# Side-chain swaps in a minibinder against an Olsenella DUF4176 protein

The surface this binder covers belongs to a DUF4176 domain-containing protein from Olsenella. It takes in an N-terminal loop, a short strand, and a second loop leading into a helix, and it mixes hydrophobic side chains with polar groups.

Target sequence: MGIGTTYLPIGSVVELKGGERPLMVAAVMARDGNSGRLWDYMGYPYPEGRRDVASDYFFDGDMIESLLHLGYFNDETMAFQSFLAEQEGEYRRQRKESRGEDRS

Starting binder sequence: VKEEIKALKEMLEKYKNDEDFADYFLEEAQEVLEELKENGYIDEEIIEAFNEMMERVFIYKFNKKIGIETEDAESLIDYLLSELDELD

Predicted complex (target, then binder):
Amino acid sequence: MGIGTTYLPIGSVVELKGGERPLMVAAVMARDGNSGRLWDYMGYPYPEGRRDVASDYFFDGDMIESLLHLGYFNDETMAFQSFLAEQEGEYRRQRKESRGEDRS
Amino acid sequence: VKEEIKALKEMLEKYKNDEDFADYFLEEAQEVLEELKENGYIDEEIIEAFNEMMERVFIYKFNKKIGIETEDAESLIDYLLSELDELD
């Protein structure tokens, strides 16, 4: 388990800093197909969910203001957290590249 | 399973003043669940209890990381020890 890194399980509901409505987490380490950028999360508006393709909201963990609900949690959740911890370093590097922050 | 629960309680007592106790608990509890699965599917009540404890610790850890209101560590540890006592 990586220290200081914890990804929310899908189905978690959050409020973002400055956001107008809650989002339900639907993916982690997600790529925005329009920009090619990687984000910590992708989510859908709560309560209506994904009504059309414009409903995909991408955000990072540091944009989260509060956790309203933790998604379904069982032993598979923790096993996936271990996998994500193993991927964290490479994901962070690729995320930087995807945003043009690491163009060497 | 009783030996693994006992070890987990001892770990909590040893590290209850360590700010990283939540990480230690999640890691150790996950190892216990993995061992139970390797020895065959066991009592569903025990697996469910572990998932509930781990879920509460996970929420504590996340809320503390993002700087929002969460229960204090002492209350969480008291809860965990009480739940483990019922399983032991």

The 88-residue binder meets this surface mainly with its second and third helices. All structures and binding changes here are computed, reflecting how a model rates each variant's predicted interface, and none is measured. Each trial makes one or more swaps in the parent, the best binder so far, and is compared with it.

## Trial 1: p.Phe58Tyr

Binder Phe58, in helix 3, lies among target Thr6, Leu8, Pro9, Leu70, Phe73, Met78 and Gln81. Changing it to tyrosine is predicted to diminish binding sharply. The new hydroxyl allows hydrogen bonds to the target's Tyr7 backbone and Gln81, but the ring leaves Leu8, Pro9 and Leu70, and binder Gln30 and Lys65 lose backbone hydrogen bonds to the target. Accommodating a polar group probably costs more than it returns.

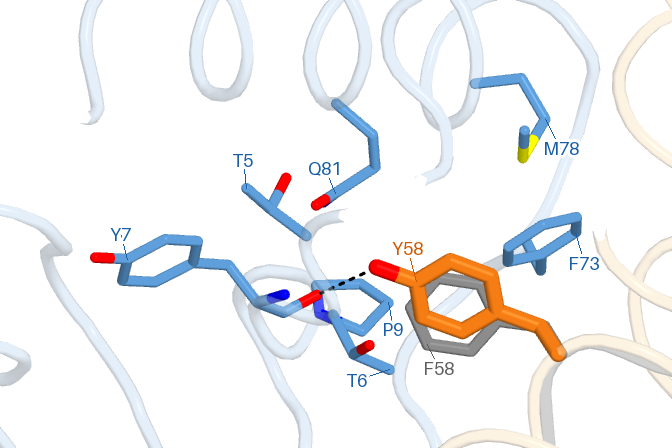
Binder p.Phe58Tyr near target Tyr7, Phe73 and Gln81, with the old side chain gray, the new one orange and target residues blue. Dashes in these pictures mark polar contacts in a single prediction; a bond that most other predictions lack is treated as absent in the text.

## Trial 2: p.Met54Val

Met54, a turn earlier in binder helix 3, rests against target Phe73 and Met78. With valine here, the design ranks worse. Both contacts survive, but binder Phe58 loses target Met78. A short, branched side chain may fill this space less well than flexible methionine.

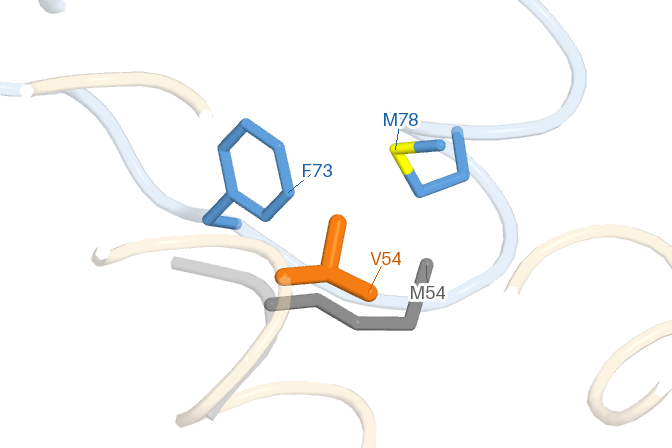
Binder p.Met54Val beside target Phe73 and Met78.

## Trial 3: p.Leu26Met, p.Met54Ala and p.Phe58Ser

Binder Leu26, in helix 2, shares target Met78 with Met54 and Phe58, which also touch target Phe73. The combined swaps rank far worse, and the model cannot place the binder reliably. Removing so much hydrophobic bulk is a plausible cause, though no swap can be blamed individually.

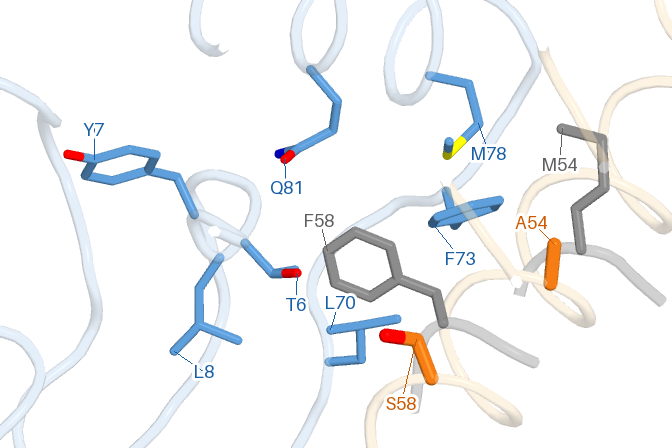
Binder p.Phe58Ser and p.Met54Ala, laid onto the parent's pose, near target Leu70, Phe73 and Met78.

## Trial 4: p.Lys65Glu

Binder Lys65, late in helix 3, hydrogen-bonds to the backbone of target Gly4. Reversing its charge is predicted to boost binding, and the variant becomes the parent. Glu65 hydrogen-bonds to both the backbone and side chain of target Thr6. Binder Ile59 gains target Leu67 and binder Ile66 gains target Ile64, while binder Gln30 and Asn51 lose hydrogen bonds. A carboxylate can accept hydrogen bonds from both an amide and a hydroxyl, which may explain its fit to this loop.

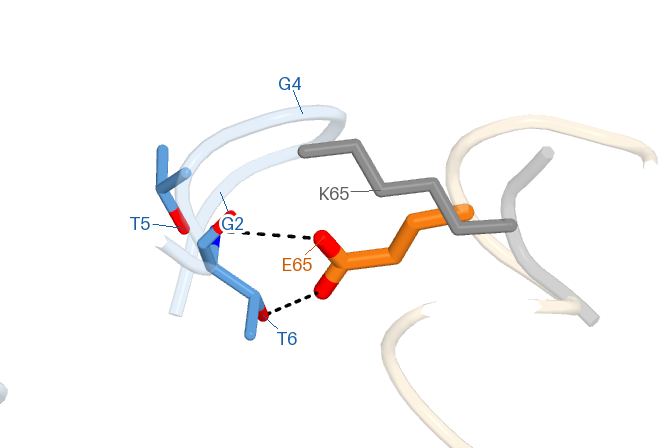
Binder p.Lys65Glu beside target Gly4, Thr5 and Thr6.

## Trial 5: p.Ile59Val

Binder Ile59, in helix 3, touches target Leu67 and Leu70. Shortening it to valine leaves predicted binding essentially unchanged, and the parent stays. Val59 keeps only Leu70, suggesting that the extra reach to Leu67 adds little.

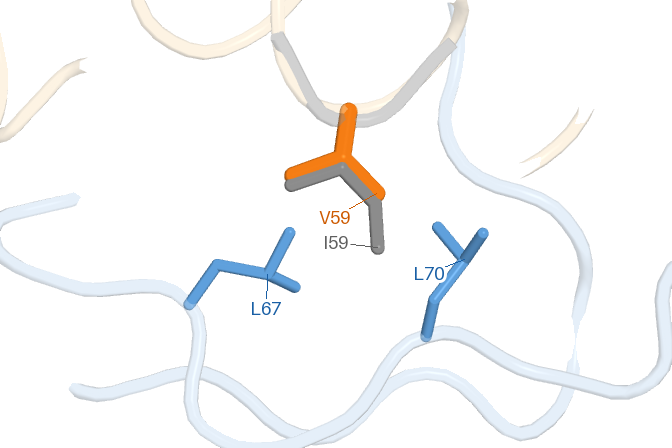
Binder p.Ile59Val beside target Leu67 and Leu70.

## Trial 6: p.Phe58Tyr

This swap now meets the Glu65 parent, where binder Phe58 contacts target Thr6, Pro9, Leu70, Phe73, Met78 and Gln81. Predicted binding is reduced. Tyrosine again hydrogen-bonds to the target's Tyr7 backbone and Gln81, this time keeping Leu70 but still losing Pro9. In both backgrounds, the site seems to prefer a wholly nonpolar ring.

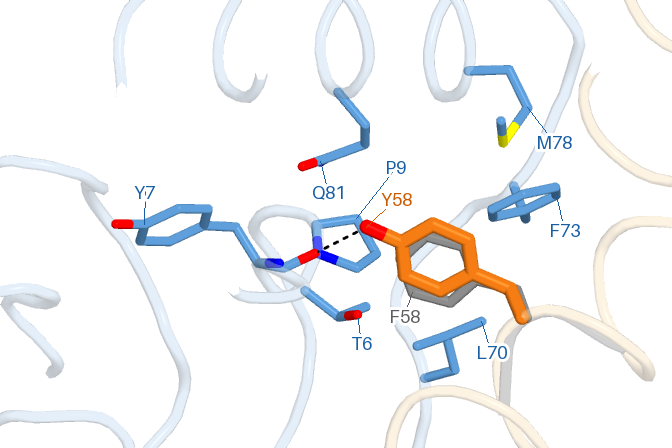
Binder p.Phe58Tyr among target Tyr7, Pro9, Leu70 and Gln81.

## Trial 7: p.Met54Phe

An aromatic ring replaces binder Met54 against target Phe73 and Met78. The variant ranks far worse. Phe54 keeps both partners, but binder Phe58 trades target Met78 for Leu8, and binder Ile68 loses target Ser66. Valine and phenylalanine both disturb Phe58, so methionine's advantage may be a pliable shape that accommodates its neighbor.

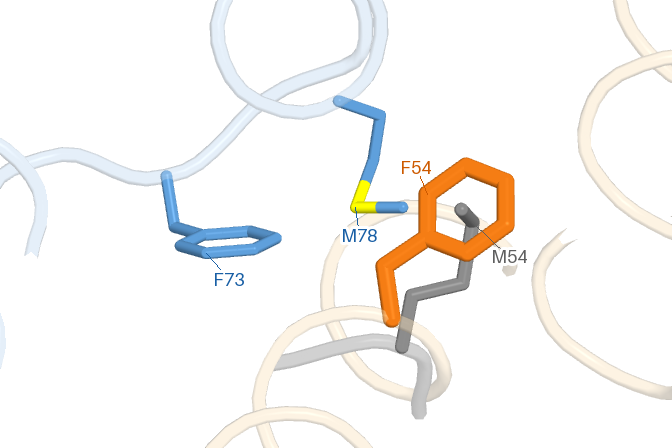
Binder p.Met54Phe beside target Phe73 and Met78.

## Trial 8: p.Asp23Trp, p.Gln30Phe and p.Ile68His

In binder helix 2, Asp23 has no steady partner and Gln30 touches target Met78. Binder Ile68, in the loop after helix 3, lies against target Glu65 and Ser66. Together the swaps are predicted to diminish binding greatly. No dependable pose emerges, so contacts cannot show which ring is responsible.

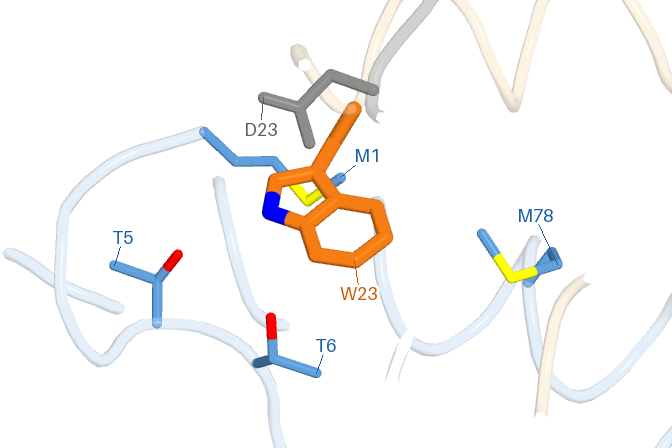
Binder p.Asp23Trp, laid onto the parent's pose, near target Met1, Thr5, Thr6 and Met78.

## Trial 9: p.Leu26Ile

Binder Leu26, which leans on target Met78, becomes its isomer isoleucine. Predicted binding is reduced. Ile26 only grazes Met78, and binder Ile59 loses target Leu67. Branching closer to the backbone probably puts the bulk where it cannot cover the methionine.

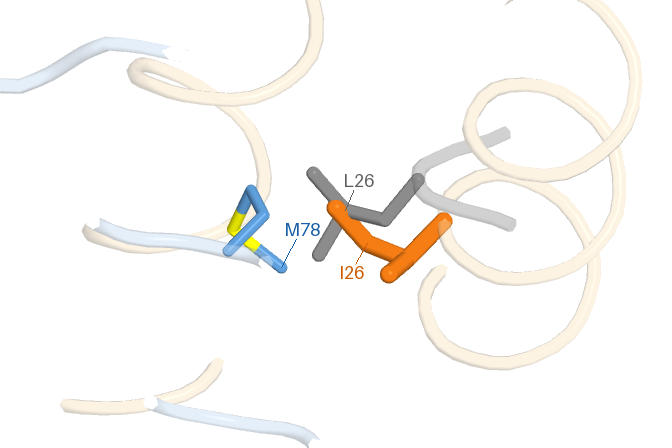
Binder p.Leu26Ile beside target Met78.

## Trial 10: p.Gln30Phe

Binder Gln30, in contact with target Met78, is now swapped alone. The design ranks about the same and is not carried forward. Phe30 covers target Met78 and Ala79, but binder Phe58 loses Met78 and binder Ile59 loses target Leu67, so gains and losses may cancel. This swap by itself does not account for trial 8.

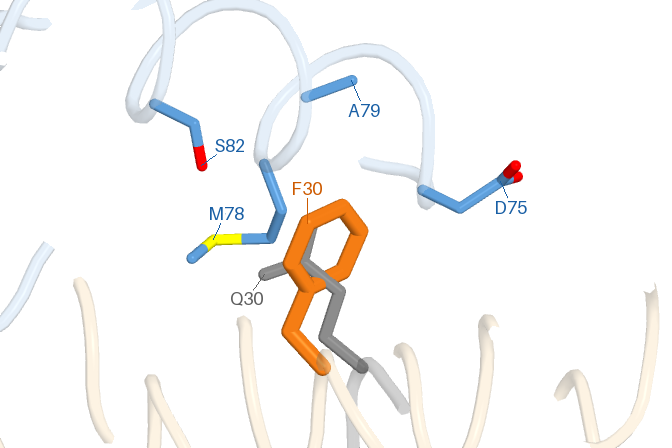
Binder p.Gln30Phe near target Met78, Ala79 and Ser82.

## Trial 11: p.Ile68Ser

Serine replaces the binder's loop residue Ile68, next to target Glu65 and Ser66. Predicted binding is greatly reduced. Ser68 keeps Ser66 and hydrogen-bonds to the target's Glu65 backbone, but the pose shifts. The binder gains contacts with target Ile64 and Leu67, while its Leu26, Asn51 and Met54 lose target Met78, Asn74 and Phe73, respectively. The new strand contacts apparently cannot make up for that lost packing.

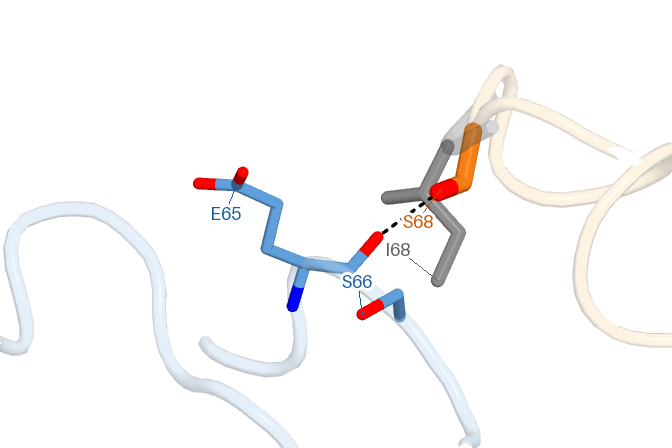
Binder p.Ile68Ser beside target Glu65 and Ser66, with the old binder laid onto the new pose.

## Trial 12: p.Val57Ala, p.Phe62Val and p.Glu86Lys

Binder Phe62, in helix 3, spans target Thr6, Leu8 and Leu67. Binder Val57, in the same helix, and Glu86, in helix 4, have no steady target contact. This combination ranks worse. Val62 misses Leu67, as does binder Ile59, and binder Glu65 loses its bond to the target's Thr6 backbone, although binder Gln30 and Asn51 regain hydrogen bonds. The smaller residue at 62 is a likely cause, but the other swaps could act through the binder's fold.

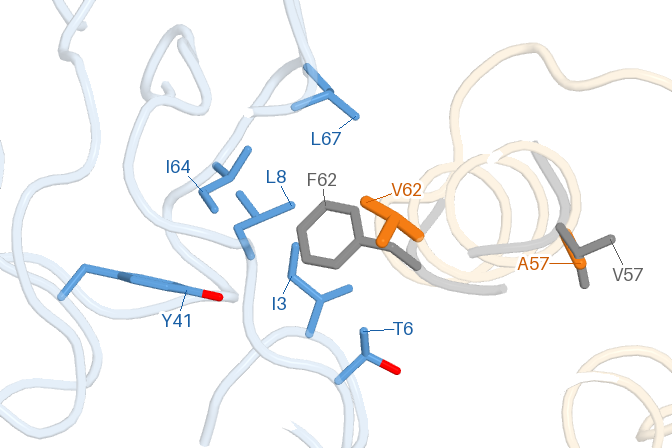
Binder p.Phe62Val and p.Val57Ala near target Thr6, Leu8 and Leu67.

## Trial 13: p.Gln30Phe, p.Asn51Ile and p.Ile68Glu

Binder Gln30 touches target Met78, binder Asn51 in helix 3 touches target Asn74, and binder Ile68 meets target Glu65 and Ser66. Predicted binding is improved, and all three swaps pass into the new parent. Phe30 covers target Met78 and Ala79, Ile51 adds target Phe73 to Asn74, and Glu68 only brushes the strand. Elsewhere, binder Asp20 and Phe62 gain target Ile3 and Ile64, while binder Ile59 and Ile66 lose contacts. Wider hydrophobic cover around target Phe73 may help, but Phe30 alone was neutral and the other swaps are not isolated.

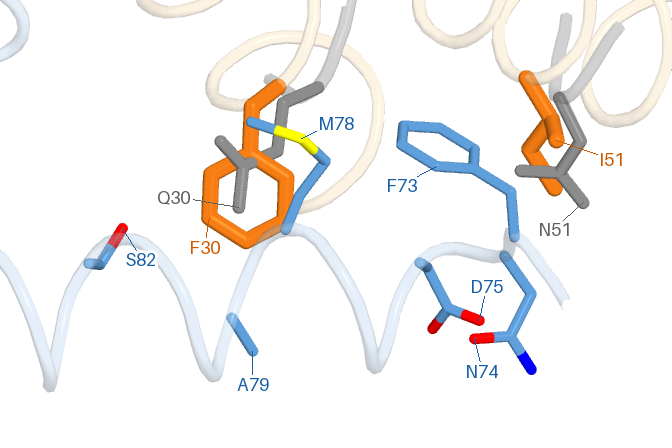
Binder p.Gln30Phe and p.Asn51Ile near target Phe73, Asn74, Met78 and Ala79.

## Trial 14: p.Asp23Glu, p.Phe58Ala and p.Lys61Ile

Binder Asp23 now touches target Gly2 and Ile3, and binder Lys61, in helix 3, skims target Gly2, Gly4 and Thr6. Binder Phe58 sits among target Thr6, Pro9, Leu70, Phe73 and Gln81. The variant ranks far worse, and its placement is uncertain. As in trial 3, removing the ring at 58 is the natural suspect, though again it does not change alone.

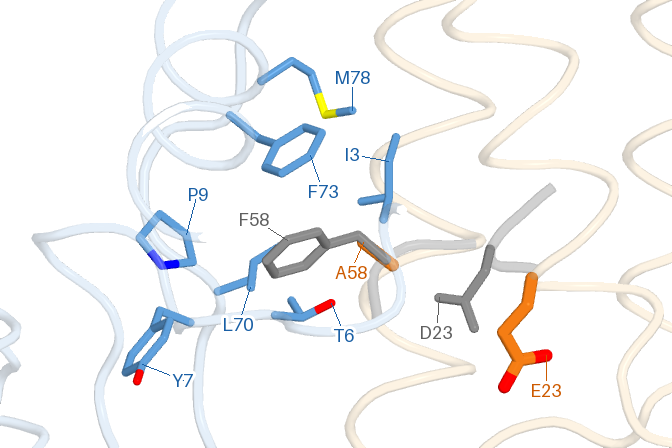
Binder p.Phe58Ala and p.Asp23Glu, with target Ile3, Thr6, Pro9, Leu70 and Phe73.

## Trial 15: p.Lys37Ile, p.Phe58Leu and p.Glu65Gln

Binder Lys37, in helix 2, forms a salt bridge with target Asp75. Binder Phe58 occupies its site by target Leu70 and Phe73, and binder Glu65 hydrogen-bonds to target Thr6. These swaps are predicted to diminish binding severely. The salt bridge disappears, Leu58 misses target Leu70 and Gln81, and Gln65 keeps only the backbone bond to Thr6. Binder Asp20, Leu26 and Phe62 also lose contacts. Losses of charge and packing probably add up, in unknown proportions.

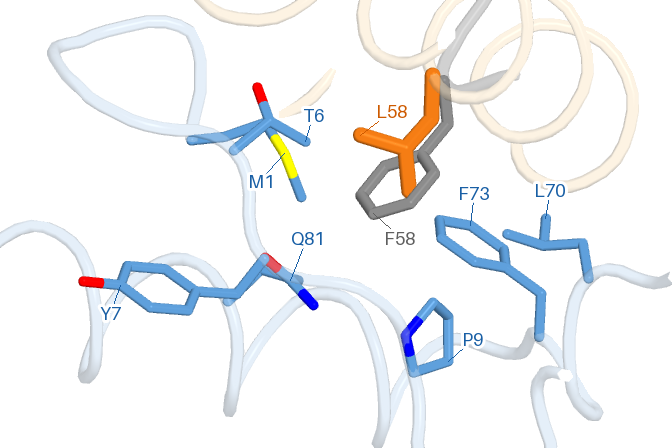
Binder p.Phe58Leu among target Thr6, Pro9, Leu70, Phe73 and Gln81.

## Trial 16: p.Asn63Lys

Binder Asn63, in helix 3, makes only glancing contact with target Leu67. With lysine, the design ranks better and becomes the parent. Lys63 is just as peripheral, so its own contacts do not explain the gain. Binder Glu68, however, now rests on target Ser66 and hydrogen-bonds to the Leu67 backbone, while binder Asp20 and Glu65 lose some packing. The lysine may act indirectly by repositioning the binder's loop.

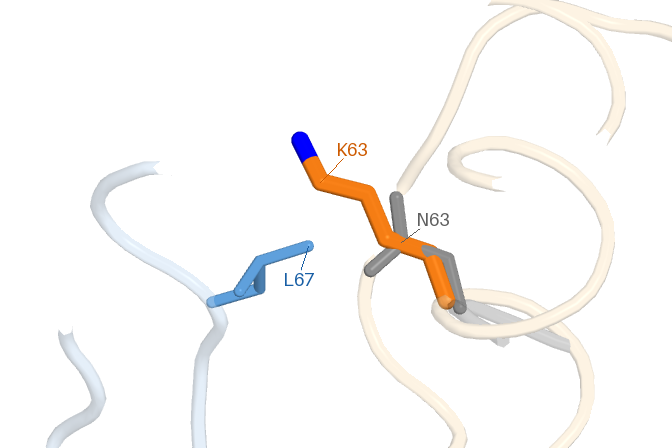
Binder p.Asn63Lys beside target Leu67.

## Trial 17: p.Glu27Asp

Binder Glu27, in helix 2, has no steady target partner. Shortening it to aspartate makes no appreciable difference to predicted binding, and the parent stays. Asp27 likewise finds no partner and keeps the charge, which probably explains the indifference.

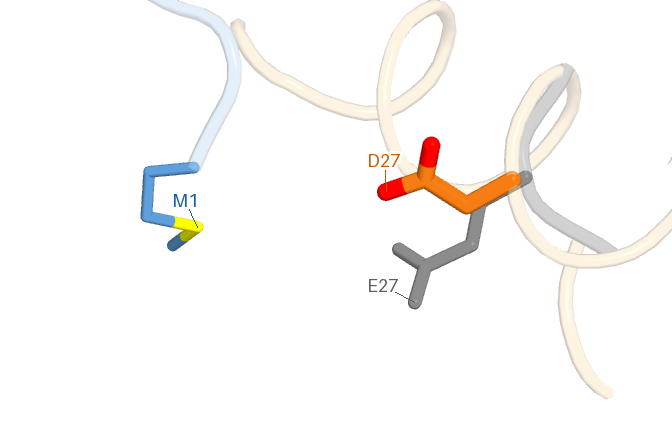
Binder p.Glu27Asp with target Met1.

## The resulting design

The best design comes from trial 16 and carries p.Gln30Phe, p.Asn51Ile, p.Asn63Lys, p.Lys65Glu and p.Ile68Glu. It ranks far better than the start, and its interface is predicted with confidence.

Final binder sequence: VKEEIKALKEMLEKYKNDEDFADYFLEEAFEVLEELKENGYIDEEIIEAFIEMMERVFIYKFKKEIGEETEDAESLIDYLLSELDELD

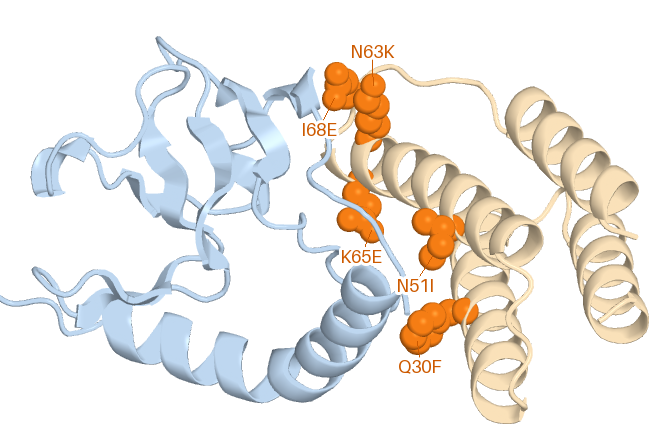
The final complex, with the target pale blue, the binder pale orange and side chains that differ from the start as orange spheres.

## What this target wants from a binder

The predictions favor a closely fitted hydrophobic center over target Pro9, Leu70, Phe73 and Met78. On the binder, that means phenylalanine at 58, flexible methionine at 54 and leucine at 26. Binder Phe62 bridges target Leu8 and Leu67, and Ile51 and Phe30 extend the cover, though their individual benefit is unproven. Position 59 accepts isoleucine or valine.

At the rim, the predictions favor binder glutamate at 65, hydrogen-bonding to target Thr6, and lysine at 63, perhaps helping binder Glu68 reach the target's Leu67 backbone. The best design also retains the salt bridge from binder Lys37 to target Asp75.

They disfavor tyrosine at binder position 58, valine or phenylalanine at 54, isoleucine at 26 and serine at 68, along with every tested combination that shrinks Phe58 or Phe62. On this surface, a new hydrogen bond appears worthwhile only when the hydrophobic center stays in place.